Interviewer: The target is a DUF493 domain-containing protein from Flavobacteriales, and the binder is a 66-residue minibinder.

Target sequence: MSKSTESFYLRLKEQLDNSTKWPSNYKFKFILKSNSKDQKKLIEIFKNLKTKIYTNHSSTKKFTSFTILVELNSSDHVIQIYKLASEIDGIISL

Starting binder: NVSEKEISKLADDILDMFENSELLASVKFHFSLKVPGSKESIEKFNSEKASVKELLMEYLKVILNN

Predicted structure:
């Protein structure tokens, strides 16, 4: 894990713990190349959570965005989801 | 390495998928957390009224270069 990636998670935890009372809604934004395998991997991360998922396709249809609204109980859970998502090759988190 | 041209095309695709204000807020948030020195780039963006695409491309350069 790179220093920039590890320090992102540490600063994210600090930011969320300073500004959020849990449980709280969190909005994830992910971008993937349009294909069924990577999209299934992303959705599987959330399989046991109650989510609202919104998708958009780029005009070129090369990319699909996922806006995922979910109630979570802790900043650690947010970070775990980012870590799991980061295993998907080519994923972009916004 | 990802070329400037490739990053620009990717940025255009991302701009298609989000409202500009939502995208700007998300980029500022992630850039500031992912790159501790990014405050200066974000402040310059604000003061120069640079486009959302310009800031997005700076963020993409950081996260896509190995």
């Amino acid at each position: 894990m790179s220093k920039s990636t590890e320090s992102f998670y540490l600063r994210l935890k600090e930011q969320l713990d300073n500004s959020t009372k849990w449980p709280s809604n969190y909005k994830f934004k992910f971008i993937l190349k349009s294909n069924s395998k990577d999209q299934k991997k992303l959705i599987e991360i959330f399989k046991n959570l109650k989510t609202k998922i919104y998708t958009n396709h780029s005009s070129t249809k090369k990319f699909t965005s996922f806006t995922i609204l979910v109630e979570l109980n802790s900043s650690d859970h947010v970070i775990q989801i980012y870590k799991l998502a980061s295993e998907i090759d080519g994923i972009i988190s916004l | 390495n990802v070329s400037e041209k490739e990053i620009s095309k990717l940025a255009d695709d991302i701009l298609d998928m989000f409202e500009n204000s939502e995208l700007l807020a998300s980029v500022k948030f992630h850039f500031s957390l992912k790159v501790p020195g990014s405050k200066e780039s974000i402040e310059k963006f604000n003061s120069e009224k640079a486009s959302v695409k310009e800031l997005l491309m700076e963020y993409l350069k950081v996260i896509l270069n190995n």

Where do they meet?

Designer: The site spans a target helix carrying F8, R11 and L12, strands bearing K29, I31, F63 and I92 to L94, and a loop around S59. Every structure and outcome here reflects a model's prediction, not a laboratory measurement.

Interviewer: Does the binder mutation L10F strengthen binding?

Designer: No, predicted binding stays about the same. Leucine in helix 1 rests against target F63 and I92. Phenylalanine also reaches I31, to no evident benefit, so the starting design remains the current lead.

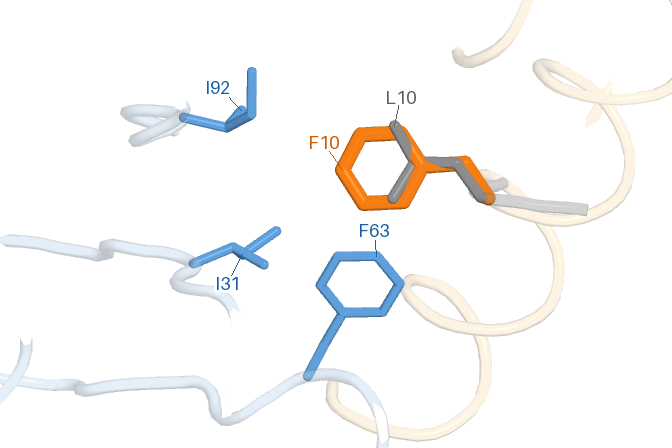
L10F, with the old side chain gray, the new one orange, and target I31, F63 and I92 blue. Here and below, any dashes link polar atoms that lie close in one sampled model; a bond that most other predictions lack is treated as absent in the text.

Interviewer: Is L33Q worth pursuing?

Designer: No, it is predicted to bind far worse. This helix 2 leucine lies against target F8, R11 and L12. Glutamine keeps the backbone hydrogen bond to R11 and reaches Q15, but its polar amide probably suits that greasy patch poorly.

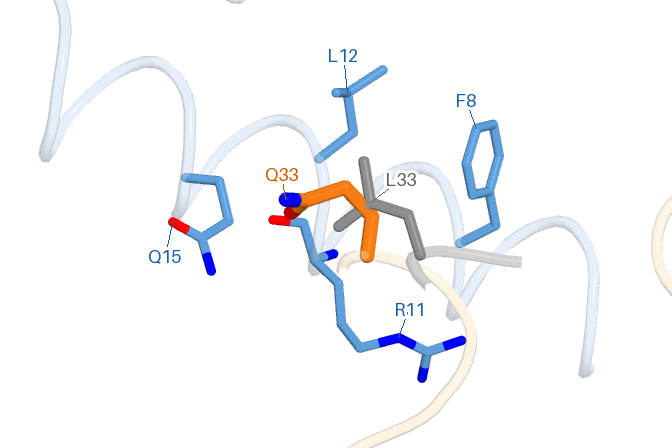
L33Q beside target F8, R11, L12 and Q15.

Interviewer: Does P36Y make this a weaker binder?

Designer: No, modelled binding is essentially unchanged. Either residue at this loop position touches target R11, and the larger ring finds no new partner.

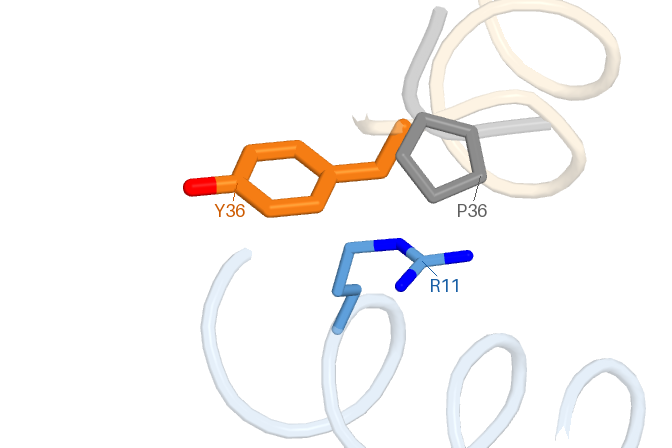
P36Y with target R11.

Interviewer: How does L60I compare with the current lead?

Designer: It has better predicted affinity and becomes the current lead. Leucine in helix 4 touches target I92, whereas isoleucine has no consistent contact with the target, so the contacts don't explain the gain.

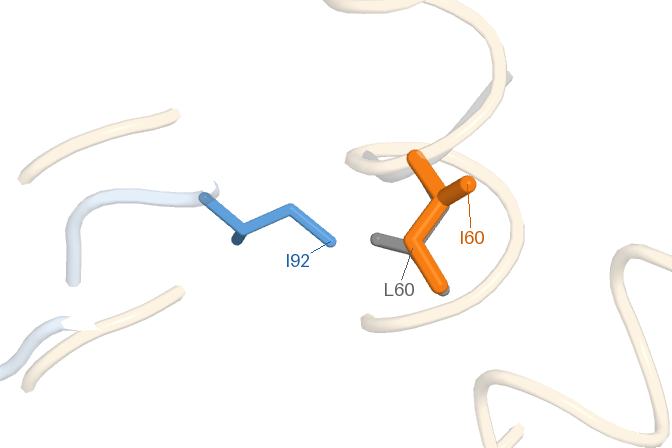
L60I with target I92.

Interviewer: Does adding L23K strengthen binding?

Designer: No, predicted binding gets far weaker. Leucine in helix 2 only grazes target L94, and lysine finds no lasting partner. The binder shifts, and its D13 loses target T60. Perhaps the leucine supports the binder's own fold.

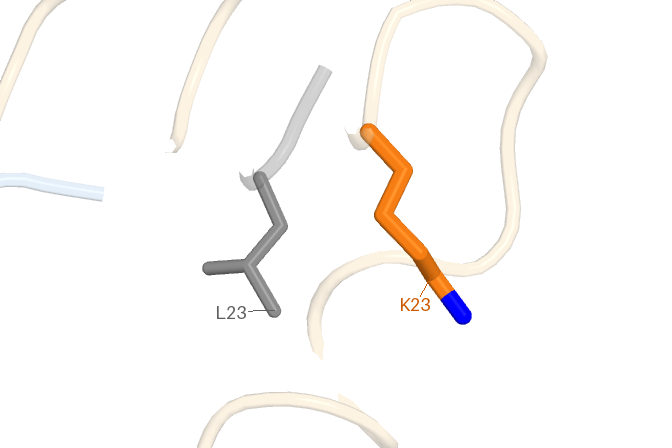
L23K, with the old binder laid onto the new pose.

Interviewer: Is D13H worth pursuing?

Designer: No, its computed binding is far worse. Both residues sit against target S58, T60 and F63, but only aspartate hydrogen-bonds to T60. That suggests this target loop favors a carboxylate to accept a bond from its hydroxyl.

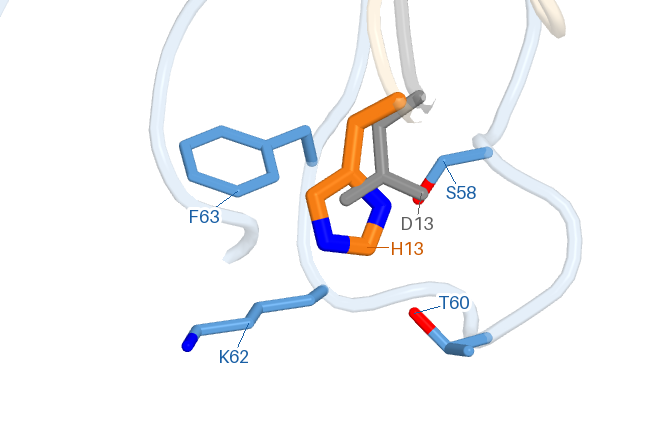
D13H among target S58, T60, K62 and F63.

Interviewer: Does F18D weaken the binder?

Designer: Yes, it is expected to be weaker. This loop phenylalanine covers target K29, I31, S65 and L94. Aspartate trades all that for a salt bridge to K29, and the binder repositions. The charge pair apparently cannot replace the ring's broad contact.

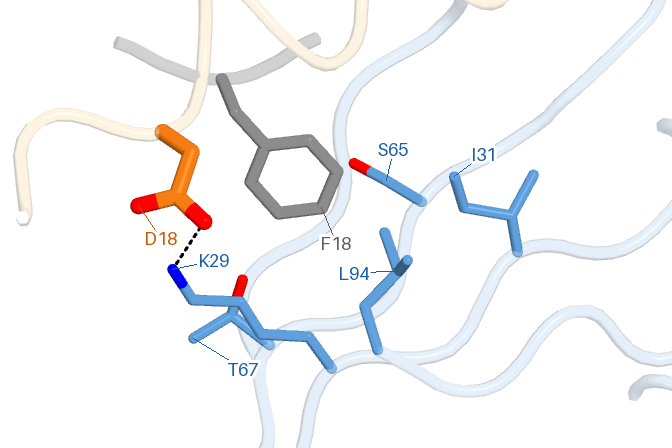
F18D with target K29, I31, S65 and L94.

Interviewer: How does K34V compare with the current lead?

Designer: It falls far short in predicted affinity. Both side chains touch target F8, so the contacts offer little explanation. Valine's branching near the backbone may be unfavorable in helix 2.

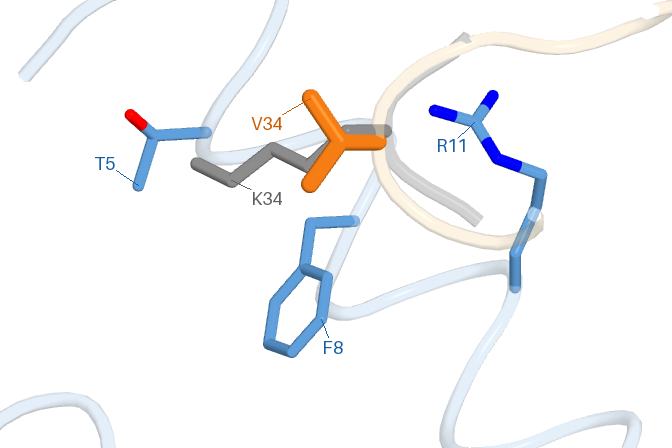
K34V near target T5, F8 and R11.

Interviewer: Does S26Q strengthen binding?

Designer: No, modelled binding gets far weaker. Serine in helix 2 hydrogen-bonds to target K29 and touches L94, while glutamine keeps only L94. The binder moves, and its D16 loses its hydrogen bonds to target S59. There may be room here only for something small.

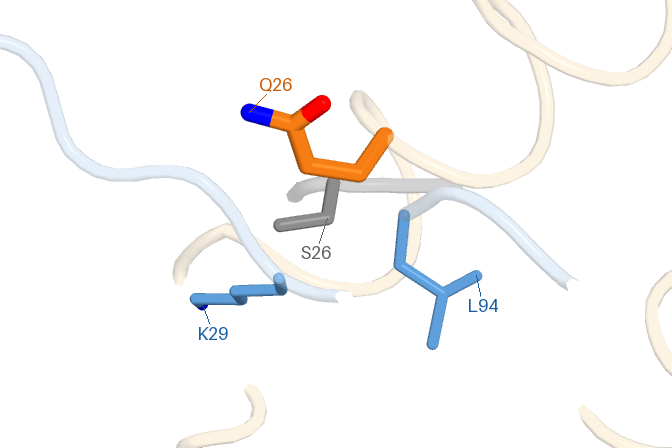
S26Q with target K29 and L94.

Interviewer: Is K34L worth pursuing?

Designer: No, it is predicted to bind worse, despite keeping target F8 and adding a backbone hydrogen bond to R11. Leucine suits helices, so branching cannot explain both losses at this position. Lysine's charge or reach may matter.

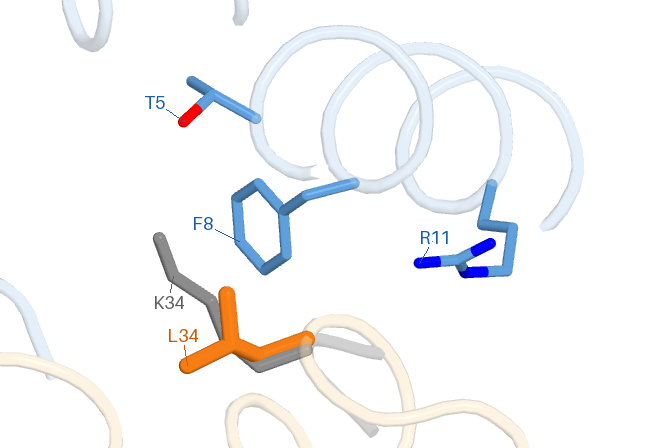
K34L near target T5, F8 and R11.

Interviewer: Does Y59R make the binder weaker?

Designer: Yes, far weaker in the prediction. Tyrosine in helix 4 hydrogen-bonds to the backbone of target S93 and leans on L94. Arginine preserves the bond but loses L94, which suggests that the ring's packing is important.

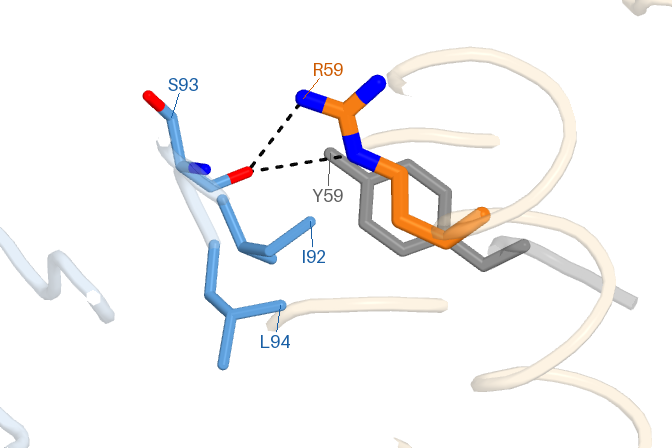
Y59R alongside target I92, S93 and L94.

Interviewer: How does L10R measure up to the current lead?

Designer: Its computed affinity falls short. Arginine retains leucine's contacts with target F63 and I92, but brings a positive charge close to target K33. Repulsion is a plausible cause, since neutral phenylalanine is tolerated here.

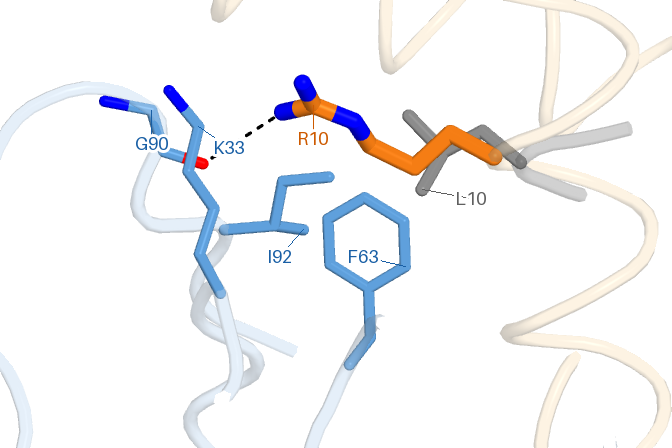
L10R with target K33, F63 and I92.

Interviewer: Does H30R strengthen binding?

Designer: No, predicted binding gets far weaker. Histidine in helix 2 touches target Y82 and L94 and hydrogen-bonds to the L94 backbone. Arginine touches these and S93, bonding instead to Y82 and the S93 backbone. Accommodating a long, charged side chain may cost more than those bonds return.

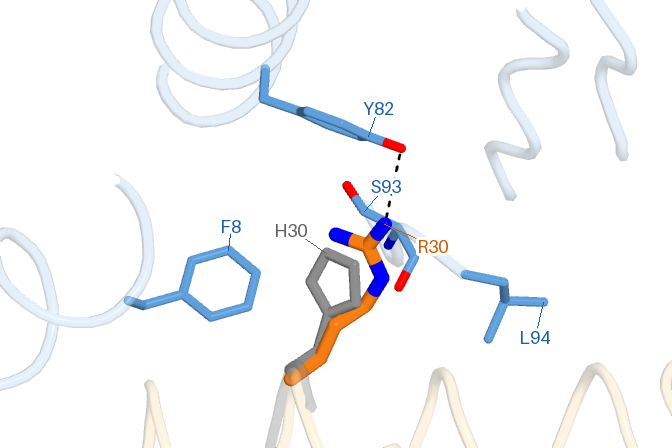
H30R with target F8, Y82, S93 and L94, the old binder laid onto the new pose.

Interviewer: Is H30M worth pursuing?

Designer: Yes, it is predicted to bind better, and it joins L60I in the current lead. Methionine gives up target Y82 and the backbone hydrogen bond, and nestles against F8, S93 and L94. A flexible, nonpolar chain seems to fit there better than histidine or arginine.

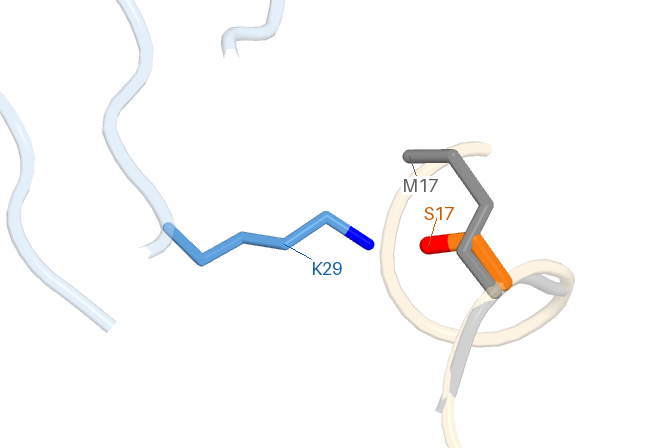
M17S with target K29, the old binder laid onto the new pose.

Interviewer: Taking M17S on the earlier lead, with L60I alone, does it make a weaker binder?

Designer: Yes, it is modelled as weaker and is not kept. Methionine in helix 1 contacts target I31, N56 to S58 and F63 to S65, with a backbone hydrogen bond to N56. Serine merely brushes K29 and the binder shifts, probably because an anchor is gone.

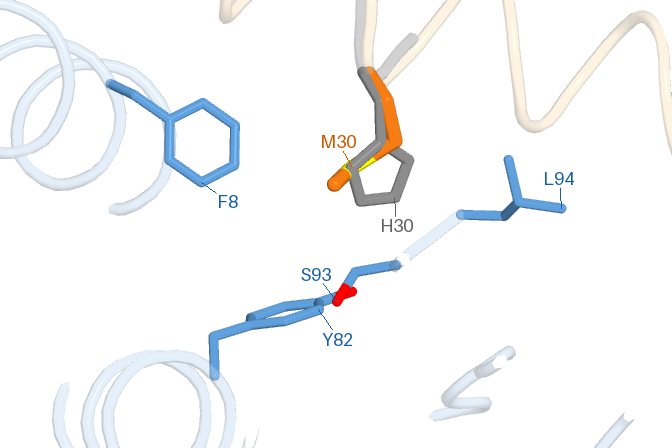
H30M among target F8, Y82, S93 and L94.

Interviewer: How does adding F29H compare with the current lead, L60I/H30M?

Designer: It falls far short in predicted affinity. Phenylalanine in helix 2 lies against target L12 and Q15. Histidine exchanges that for a hydrogen bond to Q15, apparently a poor substitute for covering a nonpolar surface.

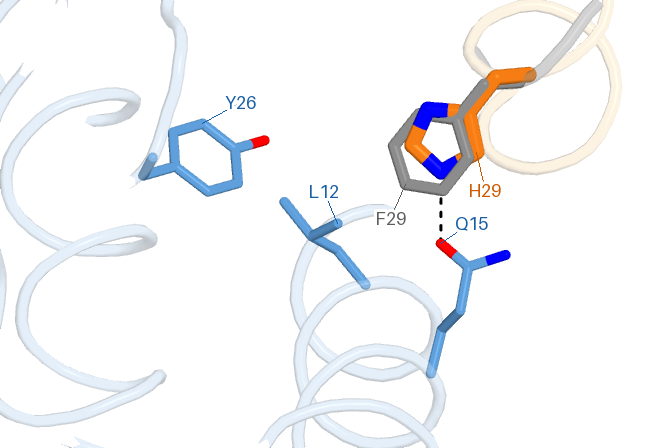
F29H with target L12, Q15 and Y26.

Interviewer: Does D13E strengthen binding?

Designer: No, computed binding stays about the same, so aspartate remains. Glutamate keeps the contacts with target S58, T60 and F63, including the T60 hydrogen bond, and adds a bond to S58. Either carboxylate appears to serve.

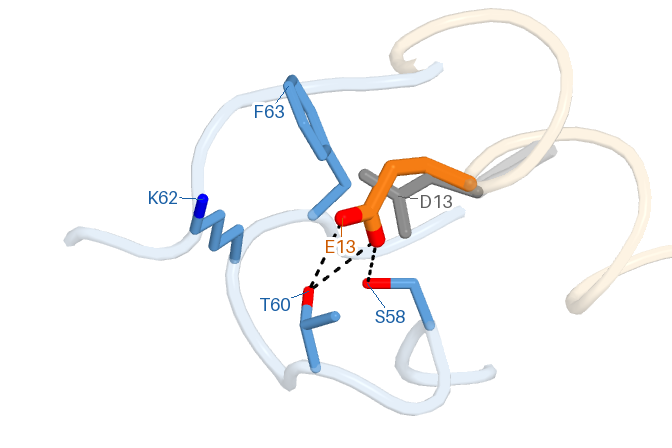
D13E among target S58, T60, K62 and F63.

Interviewer: Which design is best overall?

Designer: H30M/L60I, which is predicted to bind far better than the start, with a confidently modelled interface.

Final binder: NVSEKEISKLADDILDMFENSELLASVKFMFSLKVPGSKESIEKFNSEKASVKELLMEYIKVILNN

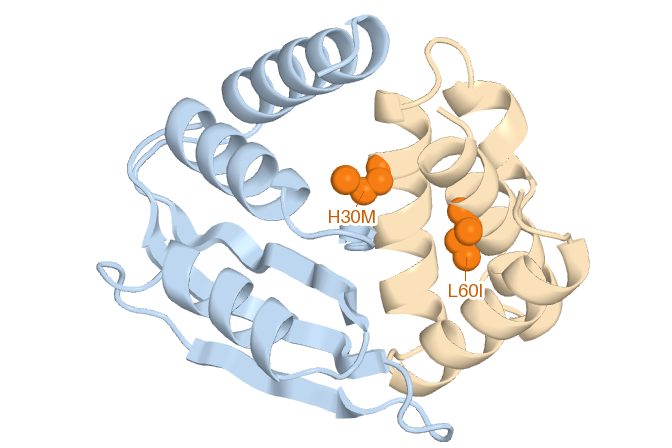
The final complex, with the target pale blue, the binder pale orange, and the H30M/L60I side chains as orange spheres.

Interviewer: What does this target want from a binder?

Designer: The predictions favor broad nonpolar contact. Binder M17 and F18 cover the target's strands, F29 and L33 meet its helix, and M30 bridges target F8 and L94. Binder Y59 supplies both a ring and a hydrogen bond, while position 10 accepts leucine or phenylalanine.

Among polar binder residues, they favor a carboxylate at 13, a small serine at 26 and lysine at 34. Leucine at 23 and isoleucine at 60 are preferred despite little direct contact. They argue against shrinking M17, placing positive charge near target K33, or giving up nonpolar packing for a hydrogen bond or salt bridge.